Minibinder variants against a COQ10 START domain protein

The surface covered by the binder was largely hydrophobic: a helical stretch rich in leucine and valine, together with neighbouring strand and loop residues. It belonged to a coenzyme Q-binding protein COQ10 START domain-containing protein from Gammaproteobacteria.

Target sequence: MSAVREIRKSVVVAHRAEEMFSLVNDVESYPQFLPWCASARVLQQDDSVMLASLDMAMAGLHKRVTTRNLLEPHRRVELRLVEGPFSRFHAVWTFDDLGEAAARPQTRVGFHIAYALAGRLLGMALGPVLGVVADGLVDSFCRRADALHGRR

Starting binder, 65 residues: SYVELVREFSDAMADQDPDRFERAYREVFAWLKANADTWENRDILFMLAFAAPQQIATLRELAAQ

Co-folded model of the target and the binder:
């Protein structure tokens, strides 16, 4: 079992917390802007929990990732792994409303992921490379927010 | 061998040379594909294909500056 790696990223965006939360929670839109996401489904949802399944595709390879997402509307999405190519996985999105600056909404979007891969040698060697993916993920959501709501 | 392939992959990543890293990636990918008889190797193969090309692209952009 590989060592658990943690990545934390935070960015302030000129969008409302509700807008960023809704974007992250709109799992079925992911194939429109995440190149690695071939399809996405909400299997079950109520006000506080969503079971979501993604088909990830890269280089002709496919893997399903299923998460149980614990929801605090407009504030937080916590992802617990049900199925996927990780031996450990836990991720949290946070959306902190900072009010307005120059009449524009400001939100701190946080992303924290703790993960481990199976396999001792390659799982450990590949861990650092996954940091690039996490950085790209947050950037992808920020660019999507700009496309949907306009850069402010 | 597997151990040698993993060592070269790690060294190539540390070297930040996109051509060396891409060659190391291709060799590890080929080995994993030929040895995809375990769930661990299949999961690692996917994660390799998911992450390494993004790193290669980043390294090539840096080298072009």
């Amino acid at each position: 079992m590989s060592a658990v790696r943690e990545i934390r990223k935070s960015v302030v965006v000129a969008h409302r917390a509700e807008e960023m939360f809704s974007l992250v929670n709109d799992v079925e839109s992911y194939p429109q802007f995440l190149p690695w996401c071939a399809s996405a489904r909400v299997l079950q949802q109520d006000d506080s929990v969503m079971l979501a399944s993604l088909d990830m595709a890269m280089a002709g390879l496919h893997k399903r990732v299923t998460t149980r997402n614990l929801l605090e509307p407009h504030r937080r999405v916590e992802l617990r792994l049900v199925e996927g190519p990780f031996s450990r996985f836990h991720a949290v999105w946070t959306f902190d409303d900072l009010g307005e600056a120059a009449a524009r909404p400001q939100t701190r979007v946080g992303f924290h992921i703790a993960y481990a891969l199976a396999g001792r040698l390659l799982g450990m060697a590949l861990g650092p490379v996954l940091g690039v993916v996490a950085d790209g993920l947050v950037d992808s959501f920020c660019r999507r927010a700009d496309a949907l709501h306009g850069r402010r | 061998s597997y151990v040698e392939l993993v060592r070269e992959f790690s060294d190539a990543m540390a070297d930040q040379d996109p051509d060396r890293f891409e060659r190391a990636y291709r060799e590890v990918f080929a080995w994993l594909k030929a040895n995809a008889d375990t769930w661990e190797n299949r999961d690692i193969l996917f994660m390799l294909a998911f992450a390494a090309p993004q790193q290669i692209a980043t390294l090539r952009e840096l080298a072009a500056q």

Binder helix 1 lay along the target helix from L121 to V129, helix 2 met target L61 and L122, and helix 3 spanned the site from K63 and P85 to V133. All structures and binding outcomes here were computed, and none was measured. Each design was made from and compared with the parent, the best sequence up to that point.

Design 1. Per the model, binding after D43V+F50L fell far below the parent's. Binder D43 had formed a salt bridge with target K63, and F50 had rested against target W36, M56 and V133. The variant could not be placed reliably. Losing either the charge or the ring could have been responsible.

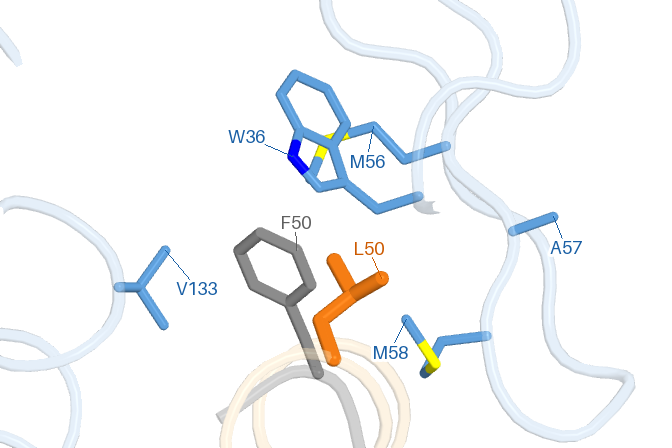
F50L is overlaid on the parent's pose, with the old side chain gray, the new one orange, and target residues including W36, M56 and V133 blue. Throughout, dashed lines are the polar contacts of just the one model drawn; a bond that most other predictions lack is treated as absent in the text.

Design 2. The A52E variant was expected to bind much less tightly than the parent. In helix 3, A52 had only grazed target V129, yet glutamate left no dependable binding arrangement. A larger, charged group may have been hard to accommodate there.

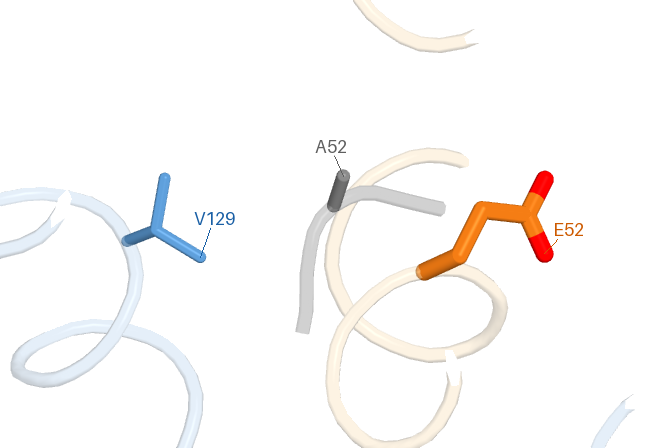
A52E is shown with target V129.

Design 3. For A51K, predicted binding was far weaker than the parent's. Binder A51 had sat against target V129 and L130, and the lysine variant found no convincing position. A long, charged side chain probably could not fit against this nonpolar patch.

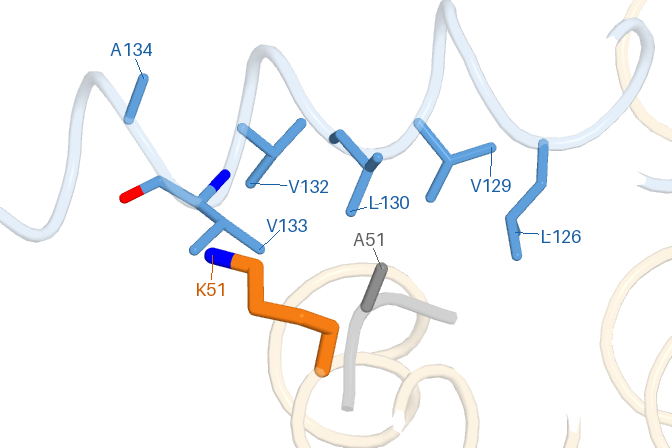
A51K is shown with target V129, L130 and V133.

Design 4. T58Y drew a computed call of better. On helix 3, threonine had scarcely reached target V132, whereas tyrosine lay against it. The ring's reach plausibly covered more hydrophobic surface, although binder A51 lost contact with target L130. T58Y was carried forward.

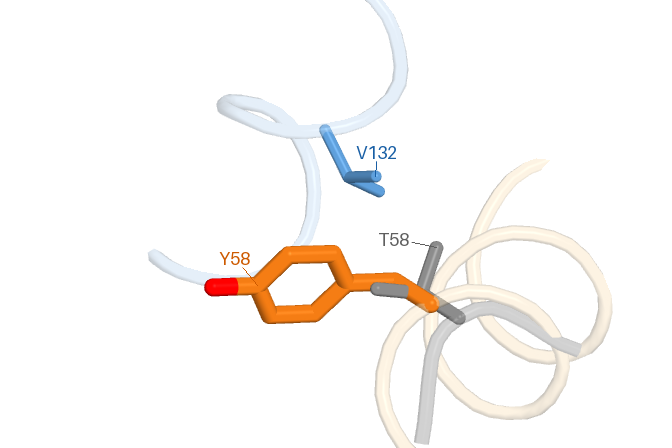
T58Y is shown beside target V132.

Design 5. Variant D43F, modelled against the target, showed a large loss in affinity. Aspartate had paired with target K63 and touched P85; with phenylalanine, the complex became uncertain. This suggested that the salt bridge mattered, consistent with design 1.

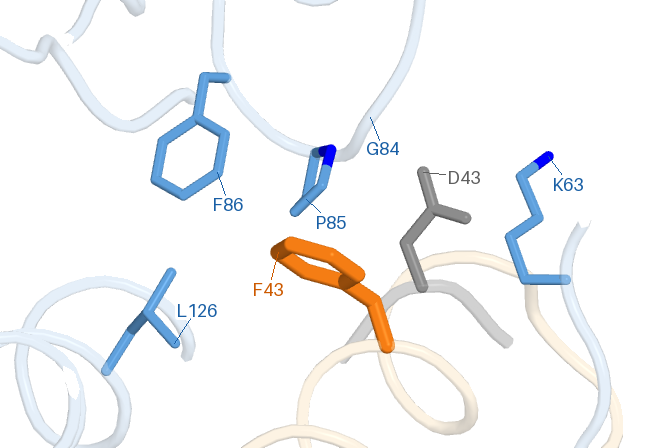
D43F is shown with target K63, P85 and F86.

Design 6. In the model, M13F moved binding sharply upward. In helix 1, phenylalanine met target P128 and V129, as methionine had. Elsewhere, binder F21, I44 and A51 picked up target V129, L117 and L130, respectively, so the rigid ring may have seated the whole interface better. This became the parent.

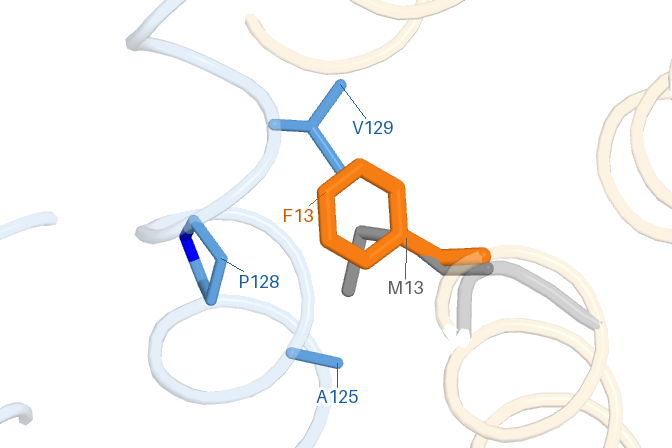
M13F is shown with target A125, P128 and V129.

Design 7. The F9R variant was predicted to bind far less tightly than the parent. Binder F9 had covered target L122, A125, L126 and V129, while arginine offered a hydrogen bond to the A125 backbone. The binder shifted, its V6 leaving target L121 and L122 and its F13 leaving V129. The polar bond apparently could not replace nonpolar packing.

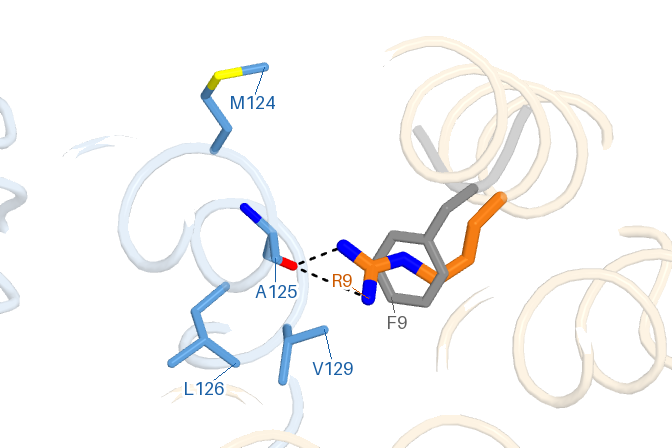
F9R is shown with target A125, L126 and V129.

Design 8. For A52K, computed binding was much weaker than the parent's. Alanine's glancing contact with target V129 gave way to an unresolved complex. Both charges had now fared badly here, pointing to size or polarity rather than the sign of the charge.

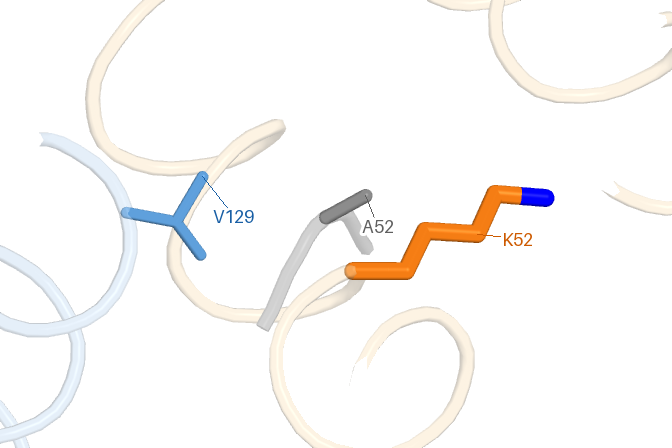
A52K is shown with target V129.

Design 9. For V3E+I44L, the prediction was better binding. At binder position 3, glutamate only brushed target L121, where valine had packed. In helix 3, L44 kept target L117 and L122 and added A118, while Q54 lost target V133. Leucine's shape may have suited that loop, but the pair did not separate the effects. Both mutations were kept.

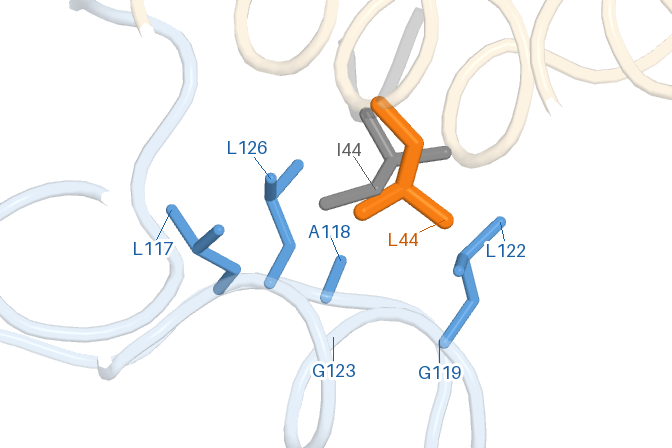
I44L is shown with target L117, A118 and L122.

Design 10. Variant F9L+S10R showed a large loss in predicted affinity. In helix 1, F9 had lain on target A125, L126 and V129, with S10 just reaching A125. No reliable placement remained. The smaller side chain, the added charge or both could have been the cause.

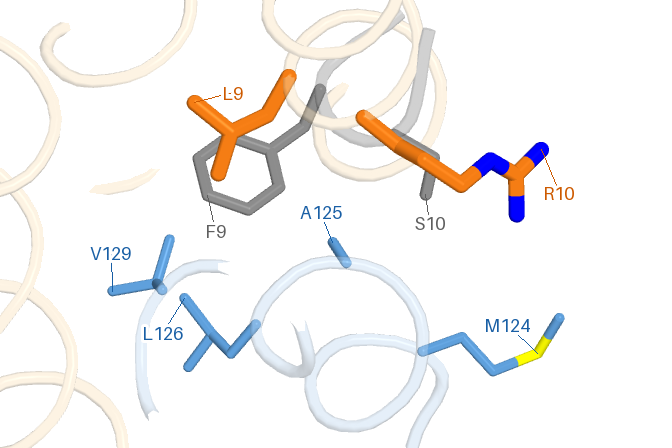
F9L+S10R is shown with target A125, L126 and V129.

Design 11. Per the model, binding after F50M moved downward. Methionine retained target W36 but lost M56 and V133. Further along helix 3, Q55 traded target V129 for V132, and Y58 lost V132. A flexible chain seemed to fill this site less well than a broad ring.

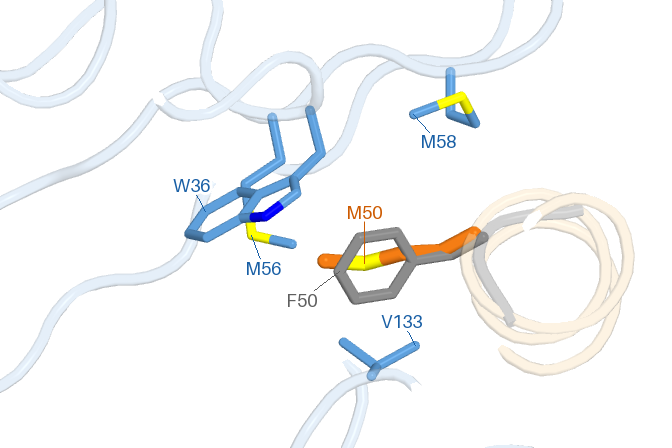
F50M is shown with target W36, M56 and V133.

Design 12. The Y2L variant was expected to bind less tightly than the parent. Leucine still met target L121 and L122 but could not make tyrosine's hydrogen bond to the L122 backbone, a possible reason for the decline. Binder L44 also lost target A118, though binder W31 gained L122.

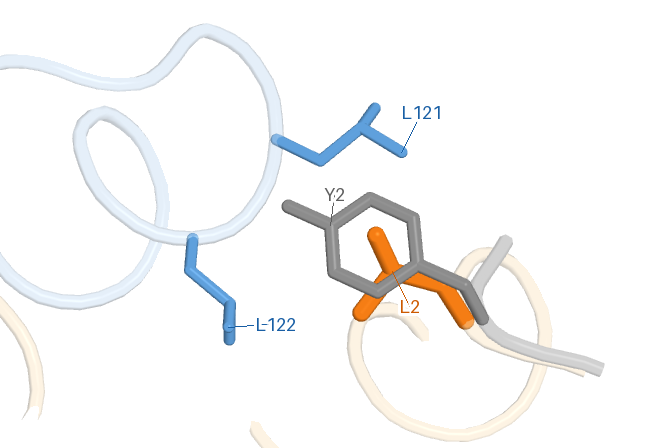
Y2L is shown beside target L121 and L122.

Design 13. For F21A, modelled binding was far weaker than the parent's. The ring had reached from helix 2 to target V129, whereas alanine made no lasting contact. Binder Y2, F13 and Y58 also lost packing against target L122, P128 and V132, respectively, suggesting that F21 supported the wider binding face.

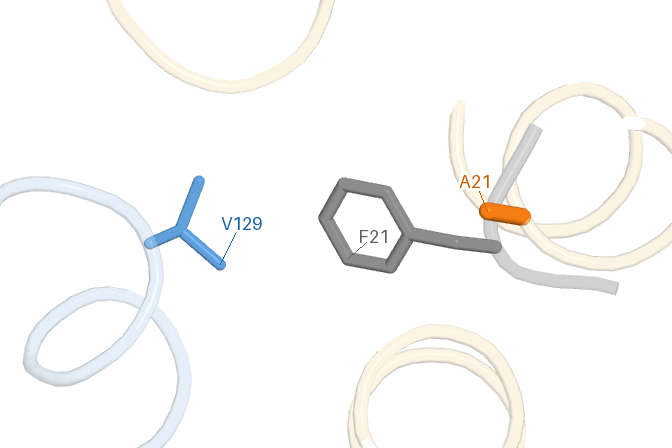
F21A is shown with target V129.

Design 14. A52S drew a computed call of far worse. Alanine had only skimmed target V129, yet adding a hydroxyl left the binder without a trustworthy placement. That faint contact did not explain the result; all the substitutions here suggested a need for something both small and nonpolar.

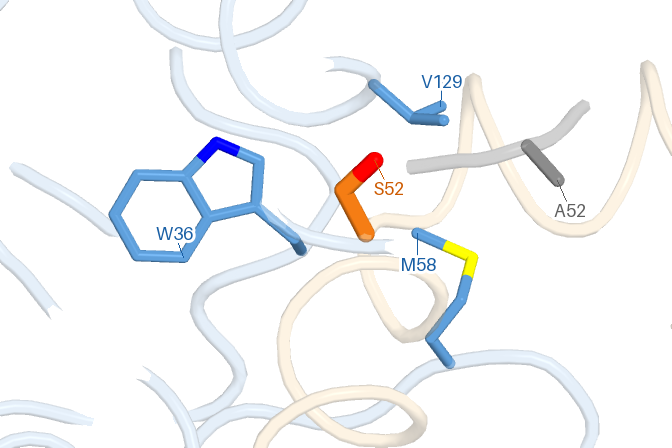
A52S is shown with target W36, M58 and V129.

Design 15. Variant Q55G, modelled against the target, showed a large gain in affinity. Glutamine had pressed on target V129, which glycine hardly touched. Binder E3, F9 and F29 gained target L121, L122 and L61, respectively, while binder Y2 and L32 lost L122, including the Y2 hydrogen bond. Removing a polar side chain from helix 3 may have let the binder settle more favorably. Q55G was carried forward.

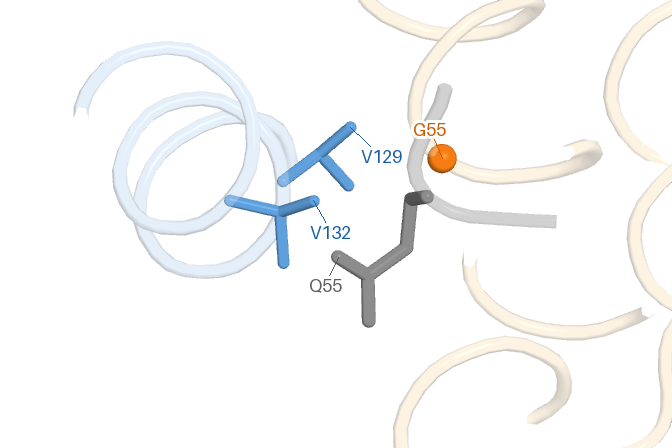
Q55G is shown with target V129 and V132.

Design 16. In the model, M47Q sent binding steeply downward. Binder M47 had nestled among target P85, F86, L117 and L130; glutamine kept only F86. Binder F29 and F46 also lost target L61, and W39 lost target A118. Though similar in length, the amide was probably too polar for this hydrophobic cluster.

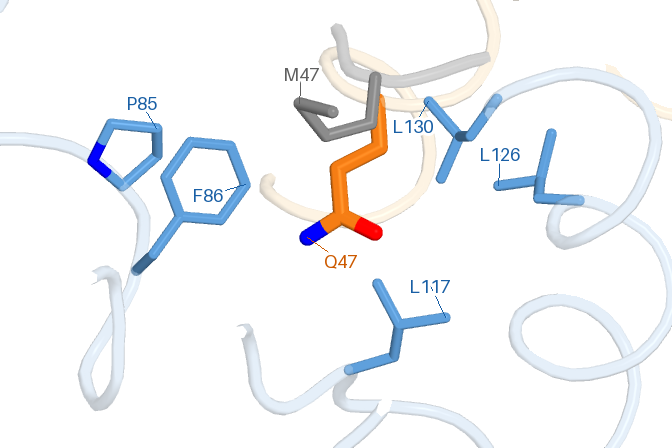
M47Q is shown with target P85, F86, L117 and L130.

Design 17. The E3A variant was predicted to bind about as well as the parent, which was retained. Glutamate had leaned on target L121, and alanine scarcely reached it. Neither that contact nor the charge seemed important, hinting that I44L had mattered more in design 9.

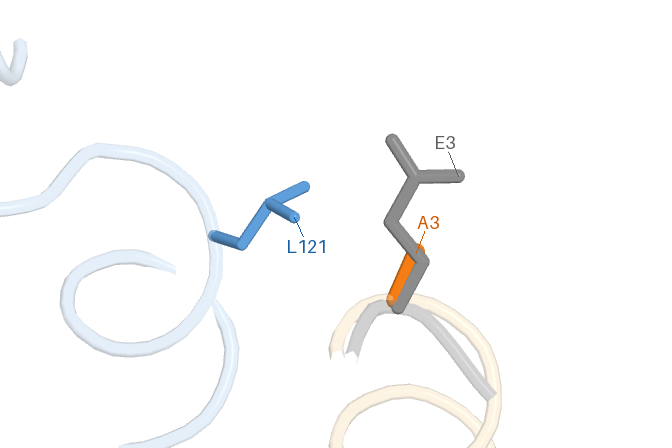
E3A is shown beside target L121.

Design 18. For F50W, computed binding was roughly on par with the parent's. Tryptophan preserved contact with target W36, M56 and V133 and added L130 without evident benefit. Either aromatic ring appeared sufficient, and F50 stayed.

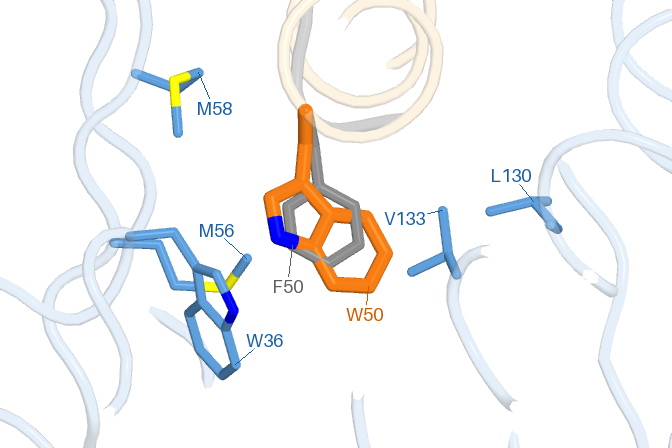
F50W is shown with target W36, M56, L130 and V133.

Design 19. For F9M, the prediction was little difference, and the parent stood. Methionine only brushed target L122, A125 and L126 and lost V129. Binder L44 gained target L117, while binder V28, F29 and W39 lost contacts. The thinner packing did not explain this tolerance, though methionine did keep the position nonpolar.

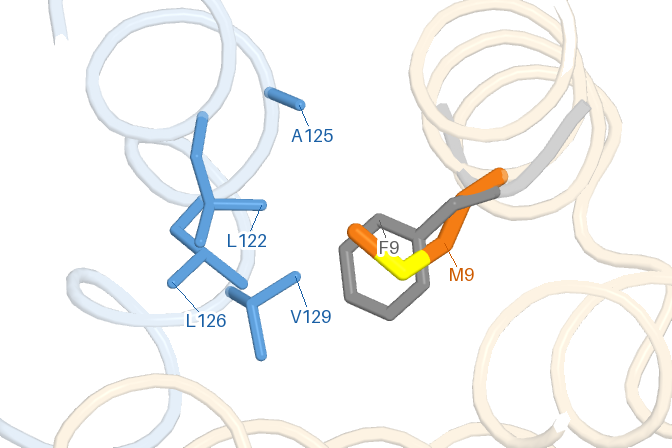
F9M is shown with target L122, A125, L126 and V129.

The best overall was design 15, which carried V3E+M13F+I44L+Q55G+T58Y. Its interface was modelled with confidence, and its predicted binding was far better than the starting binder's.

Final sequence: SYEELVREFSDAFADQDPDRFERAYREVFAWLKANADTWENRDLLFMLAFAAPQGIAYLRELAAQ

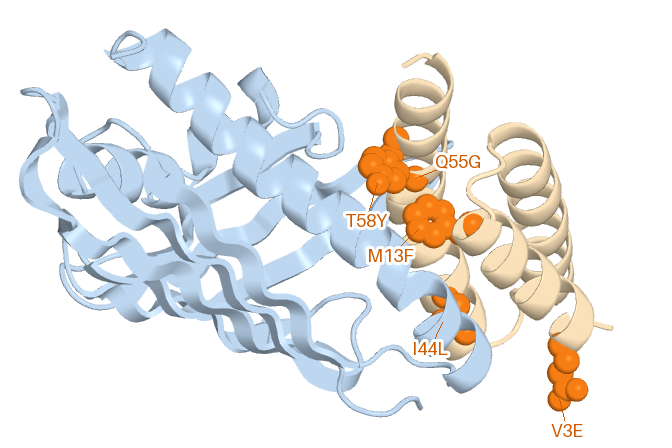
The final complex is shown with the target pale blue, the binder pale orange and side chains that differ from the start as orange spheres.

The predictions favored a broad hydrophobic binding face, with binder D43 paired to target K63. On helix 3, they favored nonpolar M47 against target P85, F86, L117 and L130, phenylalanine or tryptophan at 50 against target W36, M56 and V133, and tyrosine at 58 to reach target V132. Near target V129 and L130, small binder residues did best: alanine at 51 and 52, and glycine at 55.

On the other binder helices, the predictions favored phenylalanine at 13 and 21 around target V129, phenylalanine or methionine at 9, and tyrosine over leucine at 2. Position 3 was tolerant, and I44L was tested only alongside V3E. The changes they disfavored were a hydrophobic replacement for D43, charge at 9, 51 or 52, even neutral polar groups at 47 or 52, and removal of the rings at 21 or 50.